Client: Here are the target, the energy transducer TonB from Pelagicoccus or possibly one domain of it, and a 94-residue minibinder. How does the binder sit?

Target: MSTMGTQLRRVAFAALLFSLASLTRLVAETFVSTDGTVYEGSIDYANEREVTIKTSDGGYATTAIADLESESASTVQRWMEANPDLSGVYTVWDTKPSVVRSRTAVTPPQLAAPGFKGLVSLHVILDETGKVSRAAVSKSTHDDLEEAAIDAMRKWSFKPAQVAGKNVKAHIAISFKFEA

Starting binder: MDYREYVLEDVTEDDFVAAMEAVLMNMGGDEETPYFILYPGPGFRMEYELGDNISFLYDRREGRVVFRASRRVSPRRVRRILRLLRRVLRERRR

Computed backbone of the complex, before any changes:
Amino acid sequence: MSTMGTQLRRVAFAALLFSLASLTRLVAETFVSTDGTVYEGSIDYANEREVTIKTSDGGYATTAIADLESESASTVQRWMEANPDLSGVYTVWDTKPSVVRSRTAVTPPQLAAPGFKGLVSLHVILDETGKVSRAAVSKSTHDDLEEAAIDAMRKWSFKPAQVAGKNVKAHIAISFKFEA
Amino acid sequence: MDYREYVLEDVTEDDFVAAMEAVLMNMGGDEETPYFILYPGPGFRMEYELGDNISFLYDRREGRVVFRASRRVSPRRVRRILRLLRRVLRERRR
Repeated sequence: MSTMGTQLRRVAFAALLFSLASLTRLVAETFVSTDGTVYEGSIDYANEREVTIKTSDGGYATTAIADLESESASTVQRWMEANPDLSGVYTVWDTKPSVVRSRTAVTPPQLAAPGFKGLVSLHVILDETGKVSRAAVSKSTHDDLEEAAIDAMRKWSFKPAQVAGKNVKAHIAISFKFEA
Repeated sequence: MDYREYVLEDVTEDDFVAAMEAVLMNMGGDEETPYFILYPGPGFRMEYELGDNISFLYDRREGRVVFRASRRVSPRRVRRILRLLRRVLRERRR
């Protein structure tokens, strides 16, 4: 093993590690369960008991924070401190959120031919007051429908979800049918 | 509140999701709202709501769908939904 070859590999290795570390900070992290399960992705939302990770393969995984190795659990806790709007979000409730006001999504005129049908699904976070705080497209039959669905969703309101008699943030999904 | 309840067995999650999309896309021309709300529920359960009067609860562990309809929903509409669900599930098992 030559000394020159070793130094060149170290420089290239350091550059690669810097690039990978930058990508990891921007895109994905690794979370390890005490049973050896590995989750690779970014935290999507969390509460005091569970974290939901958008995995690098495009799926979603939810795990108890208590089931994570201590370093992974500490990462989730630090993330929650940095991301208060996406923390304290529940998918299991004593009282589920219920619609107070809805708005029909308006089919854009360029798609509103007789017999048109379309669908958009949104992942939605509701705050403790039942207002929509995040709406993200998860499925769409036509790109031009997505803005119409999000615009409609912004005008909705809910009676908030409750856990132990307290209003909590909630994650739900909503699918809109479009037709003309 | 009074409701009718119907149970479907041996349903995979993929088939349940396909059936829910079919229900949404094929329920036309009435006063019902044109959206579903999915409540993720406990880790093995999913619930879809179609307005205030119709719901579908899915249990991943048992492969079971519970379809509930308020008695305000006409029996004809309930039968139409059931036929659609059974058709979609039958076609996907073939």

Consultant: Every structure and binding effect here is computed, not measured. The binder's second strand pairs with a target strand, with binder P34, F36 and L38 making backbone hydrogen bonds to target K177, S175 and A173. Binder Y35, I37, Y39 and P40 rest on largely nonpolar surface. The binder's first helix covers target L119, while its E21 forms a salt bridge with target K139, and its E47 and E49 with target K96.

Client: Taking that as the baseline, describe the predicted binding consequence of the M25L+E47Q variant.

Consultant: None. In the helix, leucine keeps methionine's backbone bond to target K117 and its packing against G118 and L119, though it no longer reaches K177. On the third strand, Q47 gives up the salt bridge to target K96, perhaps tolerably because binder E49 supplies another. The baseline stays.

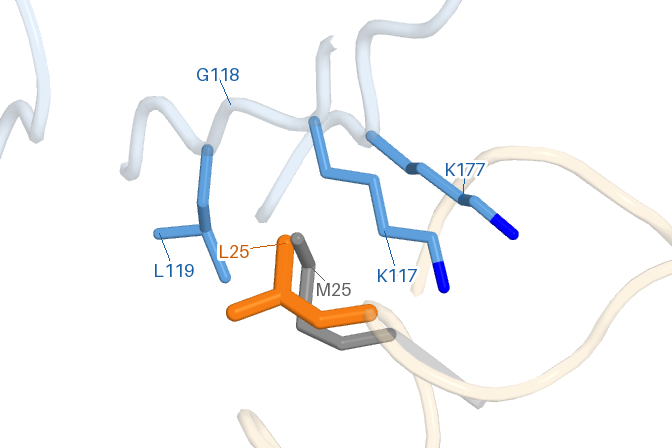
M25L beside target K117, G118, L119 and K177, with the old side chain gray, the new one orange and target residues blue. The close-ups each come from a single predicted structure, whose polar contacts are dashed; the description keeps to bonds found in a majority of the models.

Client: Will Y35E+I37F let the binder engage the target more strongly?

Consultant: No, less strongly, by the prediction. Glutamate only grazes the target where tyrosine lay against W156 and F176, and phenylalanine meets target S175 instead of I172 and I174. The pose shifts and three backbone bonds between the strands disappear, suggesting that these side chains help hold the pairing in place.

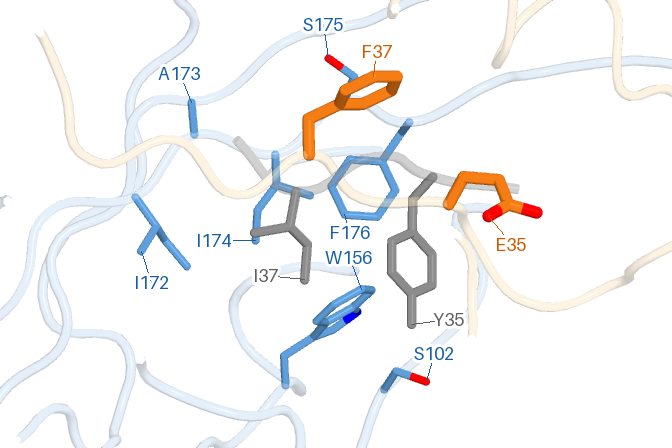
Y35E and I37F near target W156 and the strand from I172 to F176.

Client: Is predicted binding preserved, improved or reduced following E21Q+Y35R+E47N?

Consultant: Greatly reduced. Neutral side chains at 21 and 47 forfeit the salt bridges to target K139 and K96. Arginine at 35 touches target W156 and I174 but loses F176, and brings a charge to a nonpolar patch. Any of these could contribute.

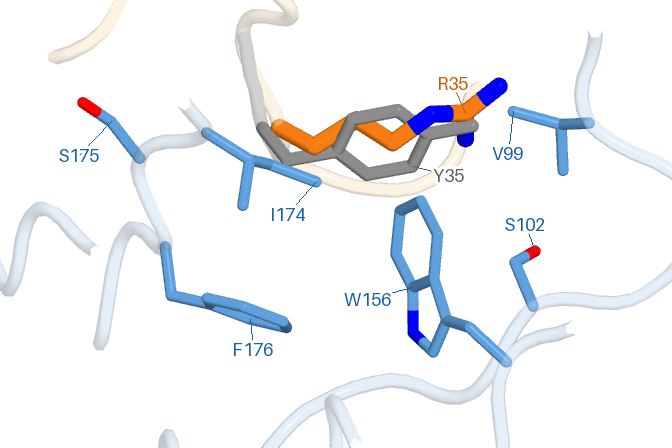
Y35R among target S102, W156, I174 and F176.

Client: If M25L+P34Q were made, would you expect a stronger or weaker binder?

Consultant: Stronger, in the model, and it becomes the baseline. In the loop before the second strand, glutamine keeps proline's backbone bond to target K177 and adds contact with T104. Binder T33 gains a backbone bond to K177, and binder Y35 reaches target S102. L25 touches less than methionine and brought no gain alongside E47Q, so Q34 is the likelier cause, perhaps by letting the loop settle closer.

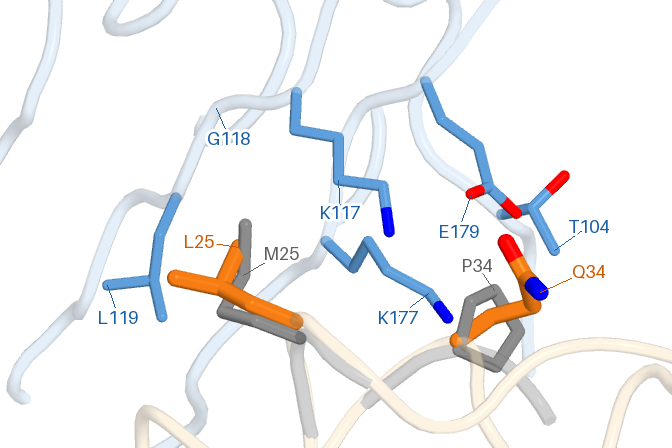
M25L and P34Q with target T104, K117, L119, K177 and E179.

Client: What consequence does E13V+F36M have for binding?

Consultant: Predicted binding becomes stronger, and both swaps carry forward. Helix position 13 has no lasting target contact either way, and methionine at 36 keeps the backbone bond to target S175. Binder Y35 gains a hydrogen bond to target S102, but the contacts hardly explain the gain or say which swap matters.

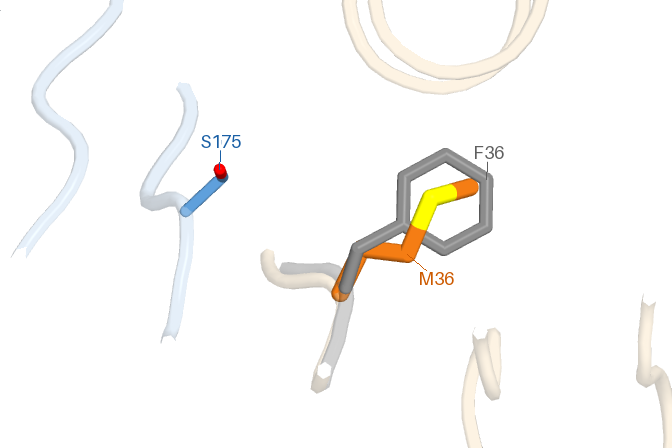
F36M opposite target S175.

Client: Would the Q34P+M36F variant hurt the binder's grip?

Consultant: Yes, predicted binding weakens sharply. Both restored residues keep their backbone bonds, but proline lacks glutamine's contact with target T104 and its hydrogen bond to E179. Binder T33 also lets go of target K177, and binder Y35 of S102. This mirrors the earlier gains, though it cannot separate the two swaps.

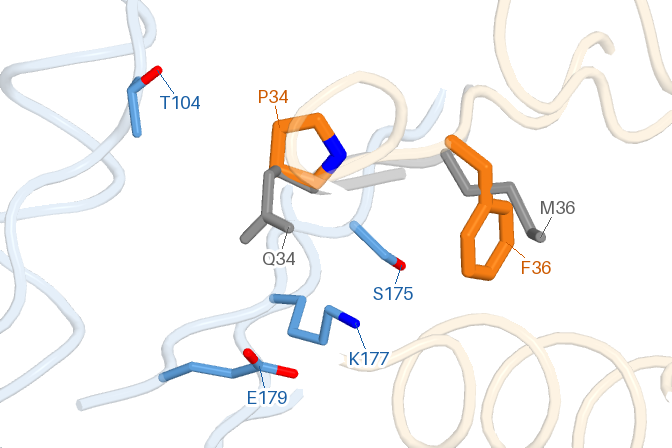
Q34P and M36F with target T104, S175, K177 and E179.

Client: What is the predicted consequence of M36R+Y39E?

Consultant: Decline, and a steep one. No reliable pose emerges, so the new contacts are unknown. In the baseline, M36 pairs with target S175, while Y39 nestles among target W93, K96, P97 and I172 and hydrogen-bonds to the P97 backbone. Glutamate probably cannot replace that ring, and arginine may add to the damage.

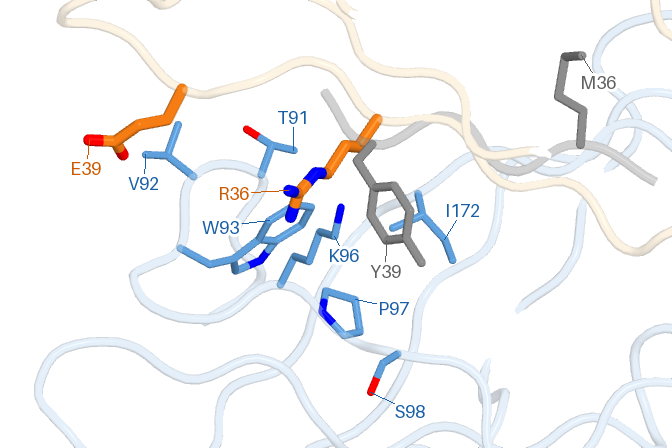
M36R and Y39E laid onto the baseline's pose, near target W93, K96, P97 and I172.

Client: Will E21L+M27L make the binder engage more strongly?

Consultant: No, about as strongly, the model says, so the baseline stands. Leucine at 21 loses the salt bridge but still lies against target L119 and K139, so nonpolar contact may compensate. Loop position 27 bonds to target K177 through the backbone, which leucine also manages.

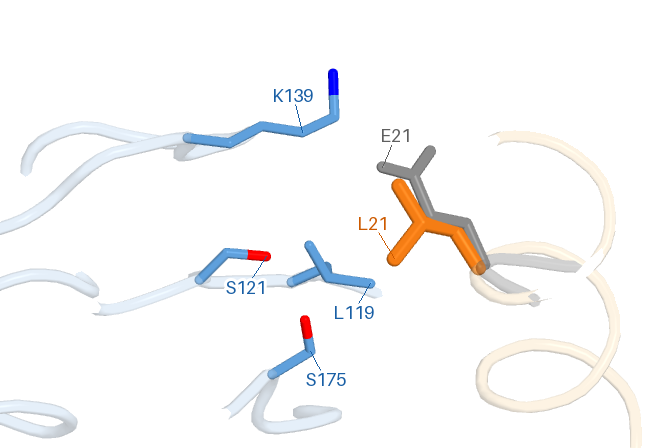
E21L beside target L119 and K139.

Client: Following E21D+T33N+G41V, is binding preserved, improved or reduced?

Consultant: Improved, as computed, making this the baseline. The shorter aspartate keeps the salt bridge to target K139 and the contact with L119, and N33 keeps the backbone bond to K177. Glycine at 41 only brushed target T91 and V92, and valine makes no steady contact. Binder Q34 even loses its bond to target E179, so the contacts leave this gain unexplained.

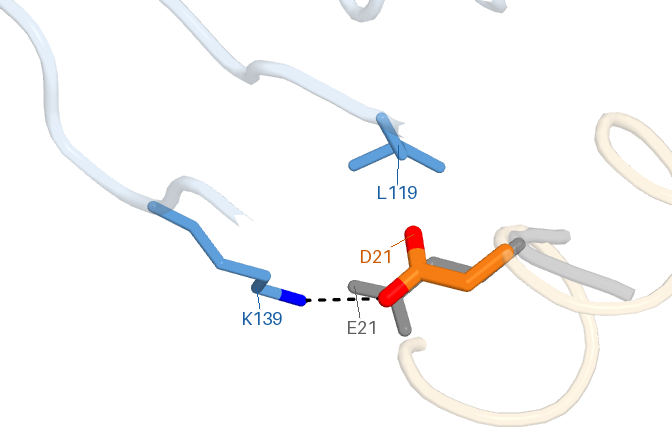
E21D with target L119 and K139.

Client: Would you call D21E+Y35E+M36F a stronger or weaker binder?

Consultant: Much weaker, as predicted. E21 keeps the salt bridge and F36 the backbone bond, but E35 exchanges tyrosine's contacts with target S102 and F176 for I174, retaining W156. Binder N33 and Q34 lose their holds on target K177 and T104, and binder Y39 its hydrogen bond. Losing the ring at 35 is a plausible cause, though two earlier swaps are also undone.

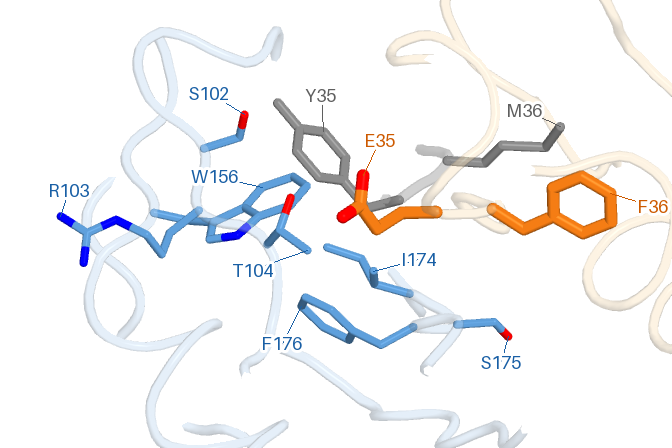
Y35E and M36F near target S102, W156, S175 and F176.

Client: What does E31R+Q34S do to binding?

Consultant: Predicted binding becomes far weaker. Both original loop residues lean on target T104, whereas arginine only skims it and serine seems too short to reach. The backbone bond at 34 survives, but the other bonds to target K177 rearrange and binder Y35 leaves target S102. Strand pairing alone appears insufficient here.

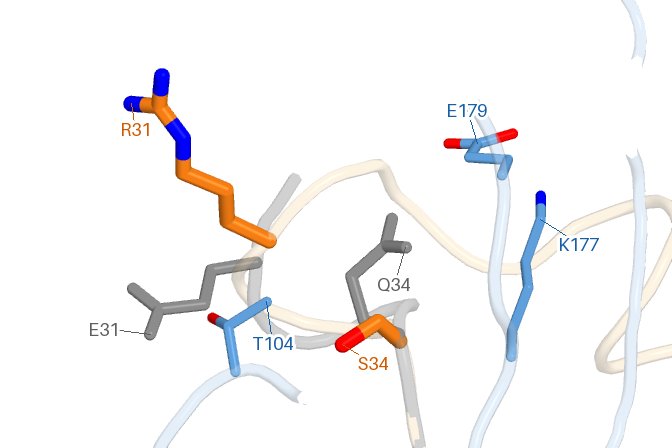
E31R and Q34S with target T104, K177 and E179.

Client: Would Y35M+Y39R hurt the grip?

Consultant: Yes, it is predicted to weaken it greatly. Methionine still covers target W156 and F176 and adds I174, but misses S102. Arginine retains only target W93 of Y39's four partners, and its charge may sit poorly near target K96. The pose shifts, and binder Q34 leaves target T104.

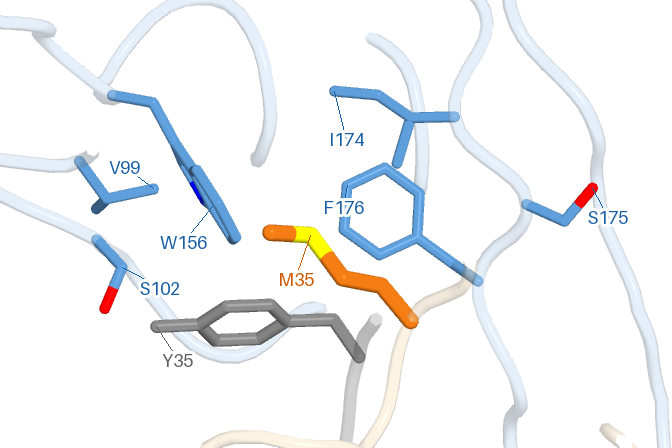
Y35M among target S102, W156, I174 and F176.

Client: Give me a verdict on the predicted effect of Y39R+M46A.

Consultant: Decline, again a large one. R39 touches only target W93 and the pose moves, this time with Y35 in place, which points toward position 39. Third-strand position 46 has no steady target contact before or after, although alanine could disturb the binder's own packing.

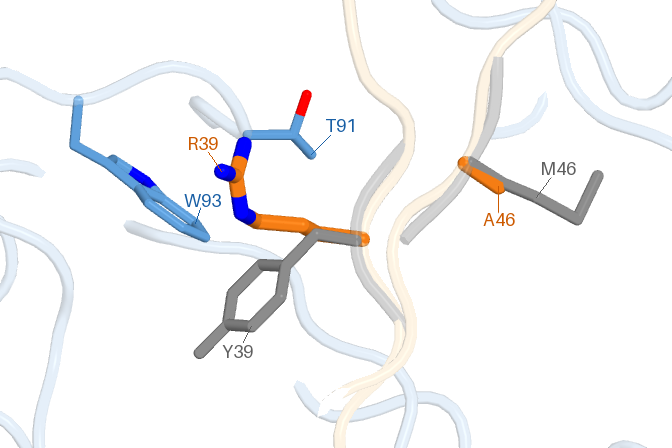
Y39R and M46A, with the baseline binder laid onto the new pose, near target T91 and W93.

Client: Will L24E+G28W+P40T let it engage more strongly?

Consultant: No, far less strongly in the prediction, despite new contacts. E24 bonds to target S175 and takes over the K139 salt bridge from binder D21. Tryptophan spreads over target K117, G118, K177 and E179, where glycine barely reached K177. But binder L25 loses its bond to target K117, and threonine loses proline's close fit against target T91 and W93. The additions may be displacing better interactions.

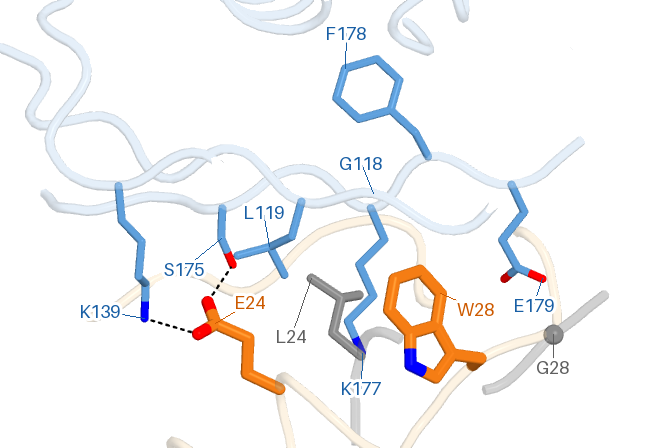
L24E and G28W with target L119, K139, S175, K177 and E179.

Client: Is binding preserved, improved or reduced with D21E+L24I+Y39D?

Consultant: Heavily reduced, by prediction. E21 keeps its salt bridge but leaves target L119, while I24 picks up L119 and drops leucine's backbone bond to K177. D39 forms a salt bridge with target K96, yet surrenders all of tyrosine's packing and its hydrogen bond. Charge pairing seems a poor substitute for that ring.

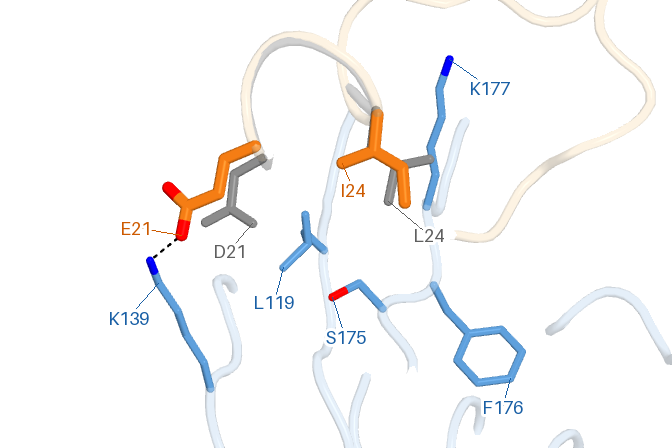
D21E and L24I near target L119, K139, S175 and K177.

Client: Which design is best overall?

Consultant: The one carrying E13V+E21D+M25L+T33N+P34Q+F36M+G41V. Its predicted binding is far better than the start's, and its interface is modelled with confidence.

Final binder: MDYREYVLEDVTVDDFVAAMDAVLLNMGGDEENQYMILYPVPGFRMEYELGDNISFLYDRREGRVVFRASRRVSPRRVRRILRLLRRVLRERRR

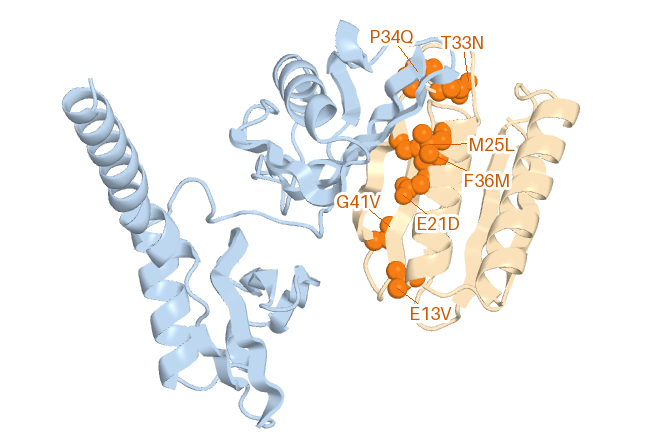
The final complex, with the target pale blue, the binder pale orange and side chains that differ from the start as orange spheres.

Client: So what does this target want from a binder?

Consultant: The predictions favor a strand whose backbone at 34, 36 and 38 pairs with target K177, S175 and A173, flanked by two tyrosines. Binder Y35 covers target S102, W156 and F176, and Y39 fits among W93, K96, P97 and I172. Every variant replacing either fares worse, although always with other swaps present. The best design also keeps nonpolar I37 against target I174 and P40 against T91 and W93.

The models prefer glutamine at 34, reaching target T104, and methionine at 36, for less clear reasons. In the helix, they favor leucines at 24 and 25, beside target K177 and L119. Binder D21, E47 and E49 face target lysines, but the salt bridges from 21 and 47 each look dispensable in at least one variant.

They argue against charged replacements for the tyrosines, proline or serine at 34, and extra contacts that come at the expense of the strand pairing or the packing around it.